Interviewer: The target is the heavy metal-associated domain protein from Amedibacillus dolichus: MKTILHVKGMMCANCERRVAQALKEAVGVLQVEASAAKGQVCVEYDEASINEKQLQAIIEEVGYEVVE

The starting antibody Fv, numbered sequentially along each chain, is: VH: QVQLVESGGGVVRPGRSLRLSCAASGFTFGLGNMNWVRQAPGKGLEWVAYIYAYVNLTYYRDSVKGRFTISRDDSKNTLYLQMNSLRTEDTAVYYCARRLKIKISEGQFYFAMDVWGLGTTVTVSS VL: DIVMTQSPLSLSVTPGEPASISCRSSQSLEEDGGRSLVDWYLQKPGHSPQLLIYLDSIRFSGVPDRFSGSGSGTEYTLKISRVEAEDVGVYYCMQSQSPRRTFGQGTKLEIK

Backbone model:
């Protein structure tokens, strides 16, 4: 399963790294690519293990707003 | 005003179970994101477990993983900690605490432990 | 887990004098933009902990301006410009970089 999450507030490479690291540590997350420049986080995940609302919660816990 | 009150502590032998409750009042928008933090007698603070609101996303310290379960009932504004296979090193005062979402700037926010409960004492001894 | 190391572990201060408490982290807690992911708590005798400072330097609501936080990288400091009797208790730093928060050992502040 692949999704693109739209994220505000990431300003730099350190922000991208923190978001990507937090998502990669979750069970069911396979690949992550975070782009502050695009305001996007692309996630490949196993939908039997984790859902999109949980992916959003992880990003928000790092400190950035997921927008619709 | 916002208040958290823990209950369910007691004295038990090793290997037994206890269930702690944390009743919340004065919360306008429900329970929010919640923790358990413990403090052994004469020792410092130790985070135990965390639950993110509404999505059942949970985190545990390694020493309690598989033995403790954090859960919530949002209809009752109540947080729980189910503690199984208790050990003497689990002896502590257990606090619940919320992580308040604070807006820092556009698109950025922070979770701070602004409200702590009064604590409930768990003693595990033979 | 991120280890937080406080010094000193105990501090005895004359009222009206300054106090300084240090906290070192096992890895950098910096964000870009000059903020750091460290909070400070006070536990007064017989009470539950209370938040003093979050994000290294932001005072929580109702905290007197004699409390200030600063630091960068792996080194963080809580300062009290003039210690008062009500400041007695144990001070904890805590890293907030991970949902798995970890605390320093605590620094007990006493009045001489």

All structures and binding effects here are computed predictions, not measurements.

Tighter or looser binding after heavy N56D, heavy G107S and light R35Y?

Designer: Looser, by prediction. Heavy Gly107 makes a backbone hydrogen bond with target Glu65, which serine loses, and neighbouring heavy Glu106 loses its salt bridge to target Lys8. Heavy Asp56 gains a backbone bond to target Gln54, while light position 35 makes no steady contact either way. The disturbed heavy CDR3 loop is the likeliest cause.

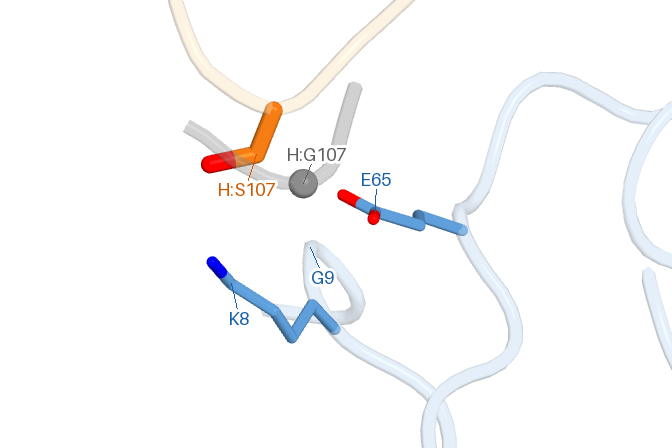
Heavy G107S near target Lys8, Gly9 and Glu65, with the old residue gray, the new one orange and the target blue. Here and below, any dashes link polar atoms that lie close in one sampled model; only those that persist from model to model count as bonds in the text.

Interviewer: Tell me if heavy V55I, E106Y and F111D compromise binding.

Designer: Yes, predicted binding is severely compromised. The mutant cannot be placed reliably, so its contacts are unknown. Originally, heavy Val55 rests on target Lys53 and Gln54, heavy Glu106 pairs with target Lys8, and heavy Phe111 covers target Glu60 and Glu61. Aspartate beside those two acids would plausibly be repelled.

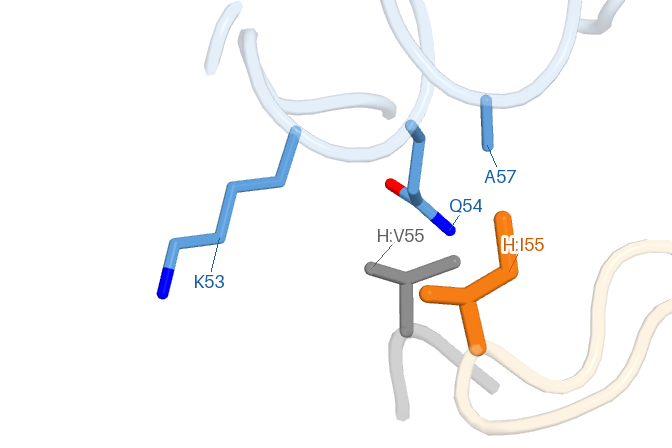
Heavy V55I with target Lys53, Gln54 and Ala57.

Interviewer: Assume heavy G107A and F109R are introduced. Is binding predicted to drop?

Designer: Yes, it's predicted to drop. Heavy Ala107 touches target Lys8, but the backbone bond to target Glu65 and the heavy Glu106 salt bridge disappear again. Heavy Arg109 keeps a backbone bond to target Gly63 but loses phenylalanine's packing across target Glu60, Gly63, Tyr64 and Glu65. Either substitution could be responsible.

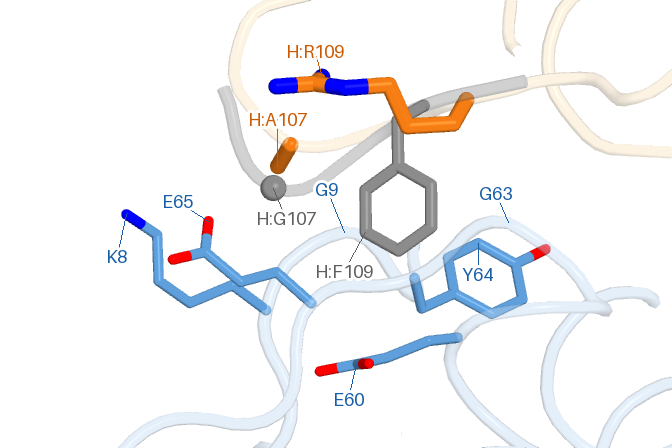
Heavy G107A and F109R with target Lys8, Glu60, Gly63, Tyr64 and Glu65.

Interviewer: Classify light Q97Y, S98R and P99L together as affinity-enhancing, affinity-reducing or neutral.

Designer: Affinity-enhancing in the model, so this replaces the start as the running best. Light Tyr97 lies against target Arg18, which glutamine only grazed. Light Arg98 newly reaches target Gln21 and Glu25. Light Leu99 extends proline's contact with target Glu61 to Ala22 and Val62, plausibly burying more nonpolar surface.

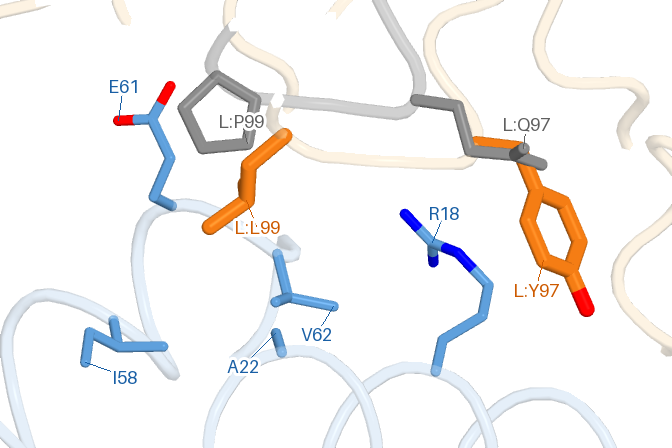
Light P99L and Q97Y with target Arg18, Ala22, Glu61 and Val62.

Interviewer: What happens to binding with heavy N56S plus light Y97Q and R98S?

Designer: It's expected to stay put. Light Ser98 gives up target Gln21 and Glu25, while light Gln97 still meets target Arg18 and heavy Ser56 keeps a backbone bond to target Gln54. Since both reversions are tolerated, light Leu99 probably supplies most of the previous gain. The running best stands.

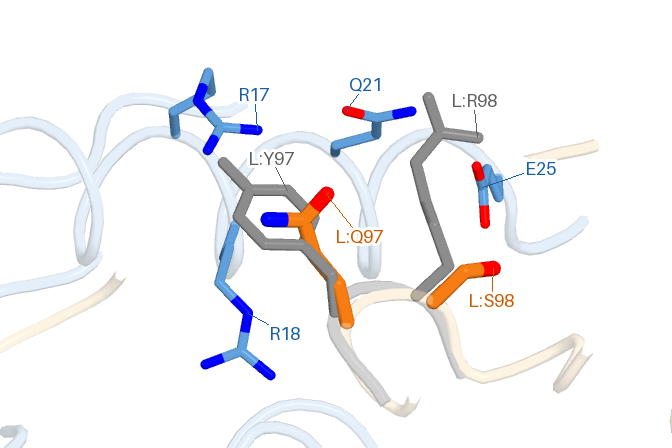
Light Y97Q and R98S with target Arg18, Gln21 and Glu25.

Interviewer: Do heavy N56S, L57Y and G107Y favour binding or disfavour it?

Designer: Neither, the prediction suggests. Heavy Tyr57 adds contact with target Ala26 and Gln54, but heavy Ser56 loses its backbone bond and heavy Tyr50 leaves target Glu61. Heavy Tyr107 preserves the backbone bond to target Glu65, so that bond may matter more than having glycine there.

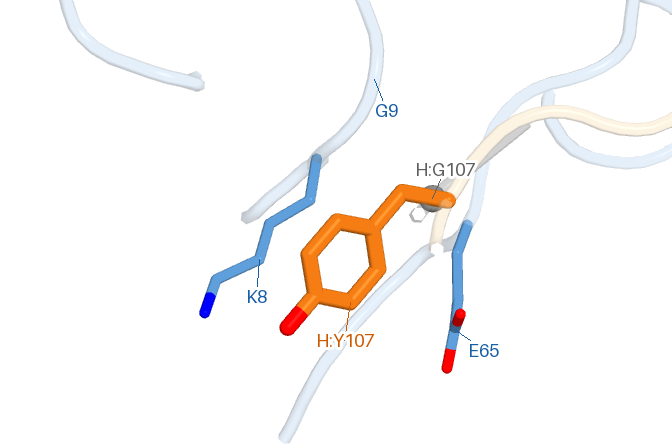
Heavy G107Y with target Lys8, Gly9 and Glu65.

Interviewer: Tighter or looser after heavy G107T with light L37E and S96Y?

Designer: Much looser, as modelled. Light Glu37 replaces packing against target Arg18 with a salt bridge, and light Tyr96 bonds to target Glu61. However, heavy Thr107 loses the backbone bond to target Glu65, heavy Glu106 leaves target Lys8, and light Arg98 approaches the similarly charged target Arg17. The new polar contacts apparently cannot compensate.

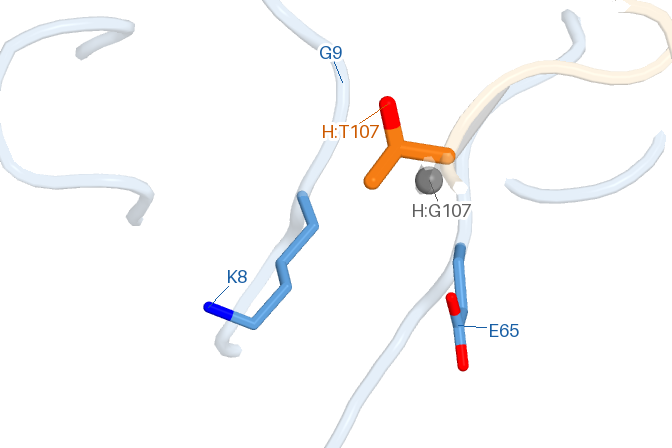
Heavy G107T with target Lys8, Gly9 and Glu65.

Interviewer: Tell me if heavy R99N with light R98K and L99G compromises binding.

Designer: Yes, computed binding suffers. Heavy Asn99 cannot keep arginine's salt bridge to target Glu61, although light Arg101 forms one. Light Gly99 loses all of leucine's packing, and light Lys98 touches target Gln21 without arginine's polar bonds. Stripping contacts around target Glu61 probably does the damage.

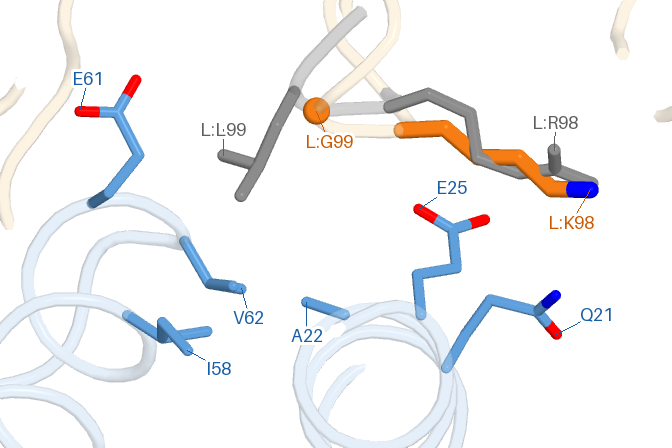
Light L99G and R98K with target Gln21, Ala22, Glu25, Glu61 and Val62.

Interviewer: Suppose heavy Y52F and light E31F go in. Is binding predicted to drop?

Designer: No, it's predicted to rise, and both join the running best. Heavy Phe52 stays against target Ala57 and Glu61 but leaves Ile58. Light Phe31 trades a salt bridge to target Arg18 and a hydrogen bond to target Tyr64 for packing against that tyrosine. Burying fewer polar groups may help, though neither substitution is isolated.

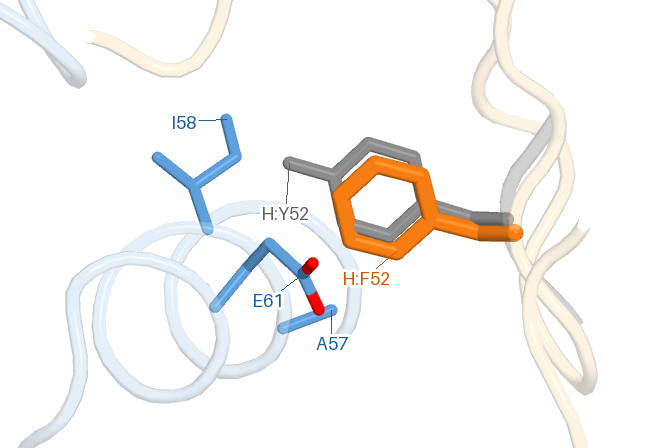
Heavy Y52F with target Ala57, Ile58 and Glu61.

Interviewer: How would you classify heavy F109L with light D32P?

Designer: Neutral for predicted affinity. Heavy Leu109 keeps the backbone bond to target Gly63 and adds contact with target Glu60 and Glu65. Light Pro32 reaches target Met11 and Cys15, where aspartate has no steady partner. The extra contacts bring no clear benefit, and neither substitution is kept.

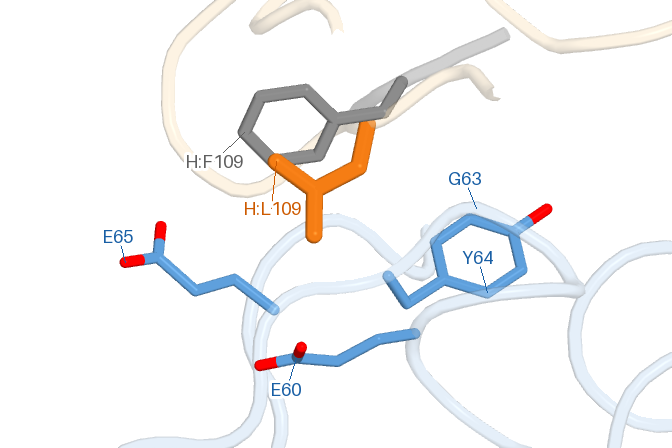
Heavy F109L with target Glu60, Gly63, Tyr64 and Glu65.

Interviewer: What happens with heavy L100K and F109L plus light E30D?

Designer: Modelled binding stays put. Heavy position 100 remains out of steady contact, and heavy Leu109 again holds target Gly63. Light Asp30 retains glutamate's backbone hydrogen bond to target Asn14, which seems indifferent to the shorter side chain.

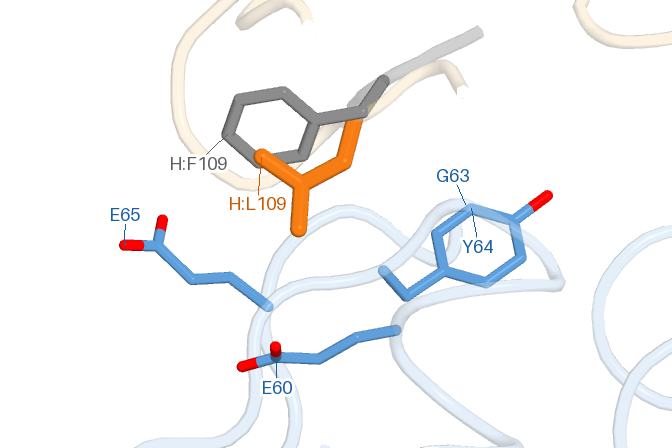
Heavy F109L beside target Glu60, Gly63, Tyr64 and Glu65.

Interviewer: Do heavy L57W, E106R and F111A favour binding or disfavour it?

Designer: They're predicted to disfavour it. Heavy Trp57 spreads beyond target Gln54 and Ile58 to Ala26, Val27 and Ile50. But heavy Arg106 forfeits the salt bridge to target Lys8, and heavy Ala111 is too short to cover target Glu60 and Glu61. Those losses may outweigh anything tryptophan adds.

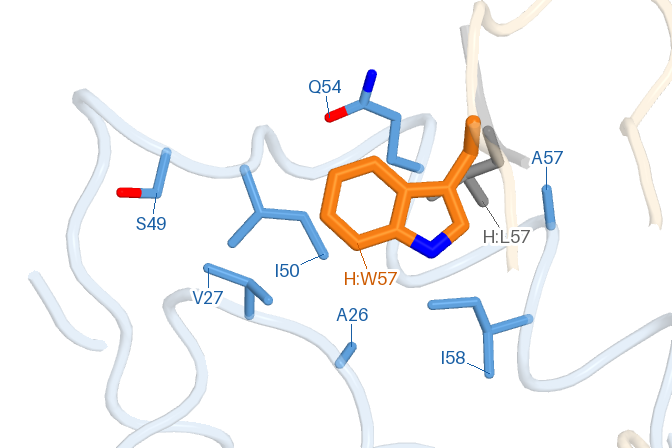
Heavy L57W with target Ala26, Val27, Ile50, Gln54 and Ile58.

Interviewer: Tighter or looser after light F31D, Y97Q and R98S?

Designer: Looser, in the prediction. Light Asp31 only brushes target Tyr64, light Gln97 keeps tyrosine's contacts with target Asn14 and Arg18, and light Ser98 leaves target Gln21. The same two reversions are tolerated in an earlier mutant, which points to the loss of light Phe31.

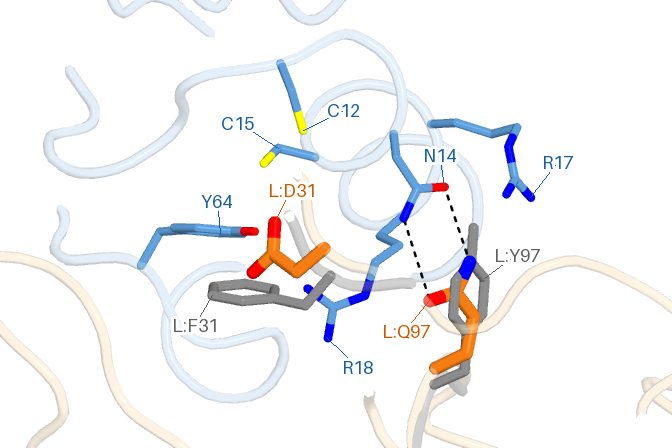
Light Y97Q and F31D with target Asn14, Arg18 and Tyr64.

Interviewer: Tell me if heavy L31K and F109L compromise binding.

Designer: No, predicted binding is intact, at about the same level. Heavy position 31 has no lasting contact before or after. Heavy Leu109 preserves the backbone bond to target Gly63 and lies against target Glu60, so leucine seems an adequate substitute.

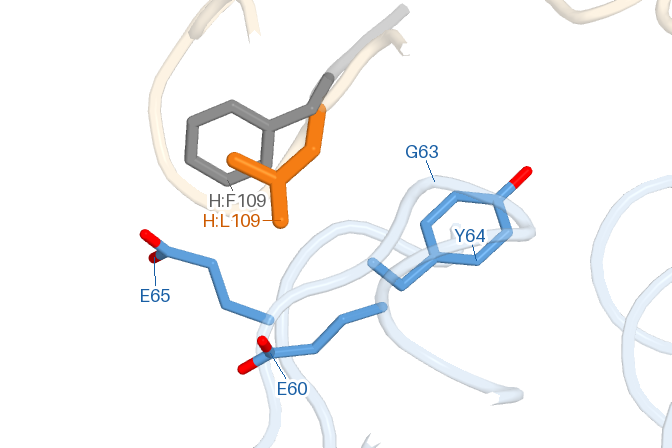
Heavy F109L near target Glu60, Gly63, Tyr64 and Glu65.

Interviewer: Assume heavy F109L comes with light D56A. Is binding predicted to drop?

Designer: No, it's predicted to stay level. Neither residue at light position 56 engages the target, and heavy Leu109 again meets target Glu60 and Gly63. An aromatic ring appears optional there, though the running best keeps it.

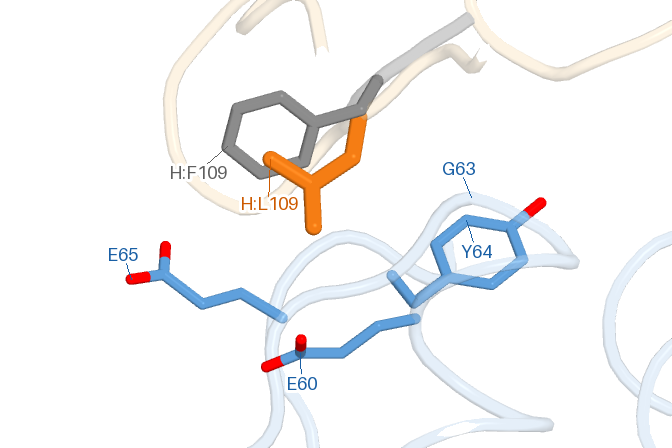
Heavy F109L alongside target Glu60, Gly63, Tyr64 and Glu65.

Interviewer: Classify the mutant with heavy N56H, R99Y and E106H.

Designer: Affinity-reducing, as computed. Heavy His56 loses the backbone bond to target Gln54, heavy Tyr99 the salt bridge to target Glu61, and heavy His106 the salt bridge to target Lys8. Removing both charge pairs is the likely cost.

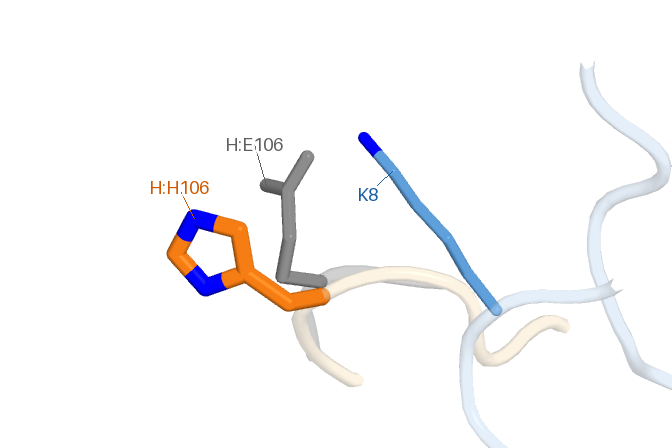
Heavy E106H with target Lys8.

Interviewer: What happens with heavy G32H and S105G plus light L99I?

Designer: Binding is expected to go up, and this becomes the running best. Neither heavy position contacts the target steadily, and light Ile99 meets target Glu61 as leucine does. Heavy Phe109 shifts its packing from target Gly63 to Glu65, and heavy Glu106 no longer sits close to that acid. Reduced repulsion might help, but the contacts don't clearly explain the gain.

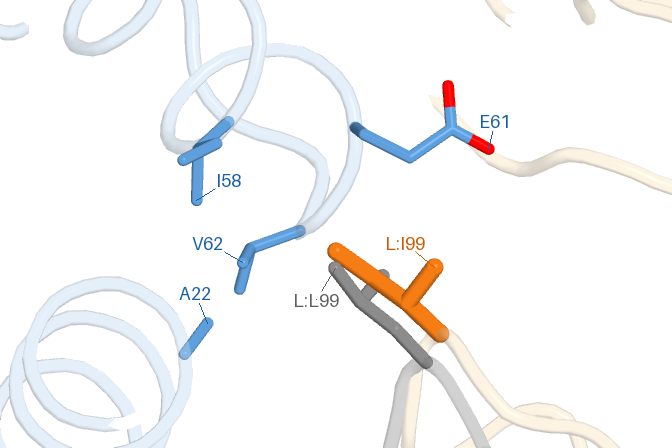
Light L99I with target Ala22, Ile58, Glu61 and Val62.

Interviewer: Does heavy R99N with light Y97Q and R98S favour binding or disfavour it?

Designer: Disfavours it, by prediction. Heavy Asn99 loses the packing and salt bridge at target Glu61. Light Gln97 still holds target Arg18, while light Ser98 leaves target Gln21. Given the earlier tolerance of those reversions, losing heavy Arg99 is the probable cause, even with light Arg101 pairing in its place.

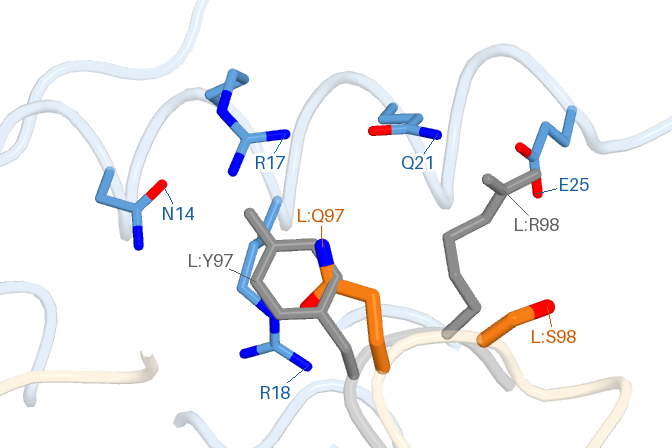
Light Y97Q and R98S with target Asn14, Arg18, Gln21 and Glu25.

Interviewer: Which design is best overall?

Designer: The one carrying heavy G32H, Y52F and S105G with light E31F, Q97Y, S98R and P99I. It has a confidently modelled interface and is predicted to bind far better than the start: VH: QVQLVESGGGVVRPGRSLRLSCAASGFTFGLHNMNWVRQAPGKGLEWVAYIFAYVNLTYYRDSVKGRFTISRDDSKNTLYLQMNSLRTEDTAVYYCARRLKIKIGEGQFYFAMDVWGLGTTVTVSS VL: DIVMTQSPLSLSVTPGEPASISCRSSQSLEFDGGRSLVDWYLQKPGHSPQLLIYLDSIRFSGVPDRFSGSGSGTEYTLKISRVEAEDVGVYYCMQSYRIRRTFGQGTKLEIK

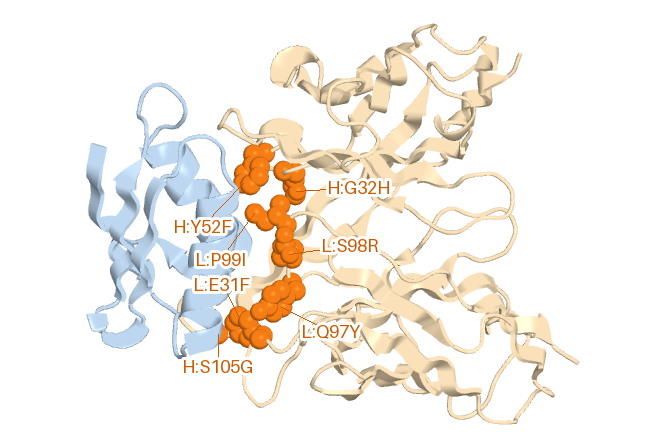
The final complex, with the target pale blue, the binder pale orange and side chains that differ from the start as orange spheres.

Interviewer: What does this target want from a binder?

Designer: The substitutions come in groups, so individual roles are inferred. The predictions favour surrounding target Glu61 with a positive heavy Arg99, an aromatic heavy Phe111, and leucine or isoleucine at light position 99. Along the target's strands, they favour an acidic heavy Glu106 facing target Lys8, and backbone bonds from heavy positions 107 and 109 to target Glu65 and nearby Gly63. Phenylalanine or leucine suits heavy 109, and phenylalanines suit light 31 and heavy 52, against target Tyr64 and Ala57 respectively.

They disfavour removing either salt bridge, shrinking light 99 to glycine, and placing aspartate at light 31 or a small or acidic residue at heavy 111. They also disfavour serine, alanine or threonine at heavy 107, each of which appears in a mutant that loses the backbone bond to target Glu65.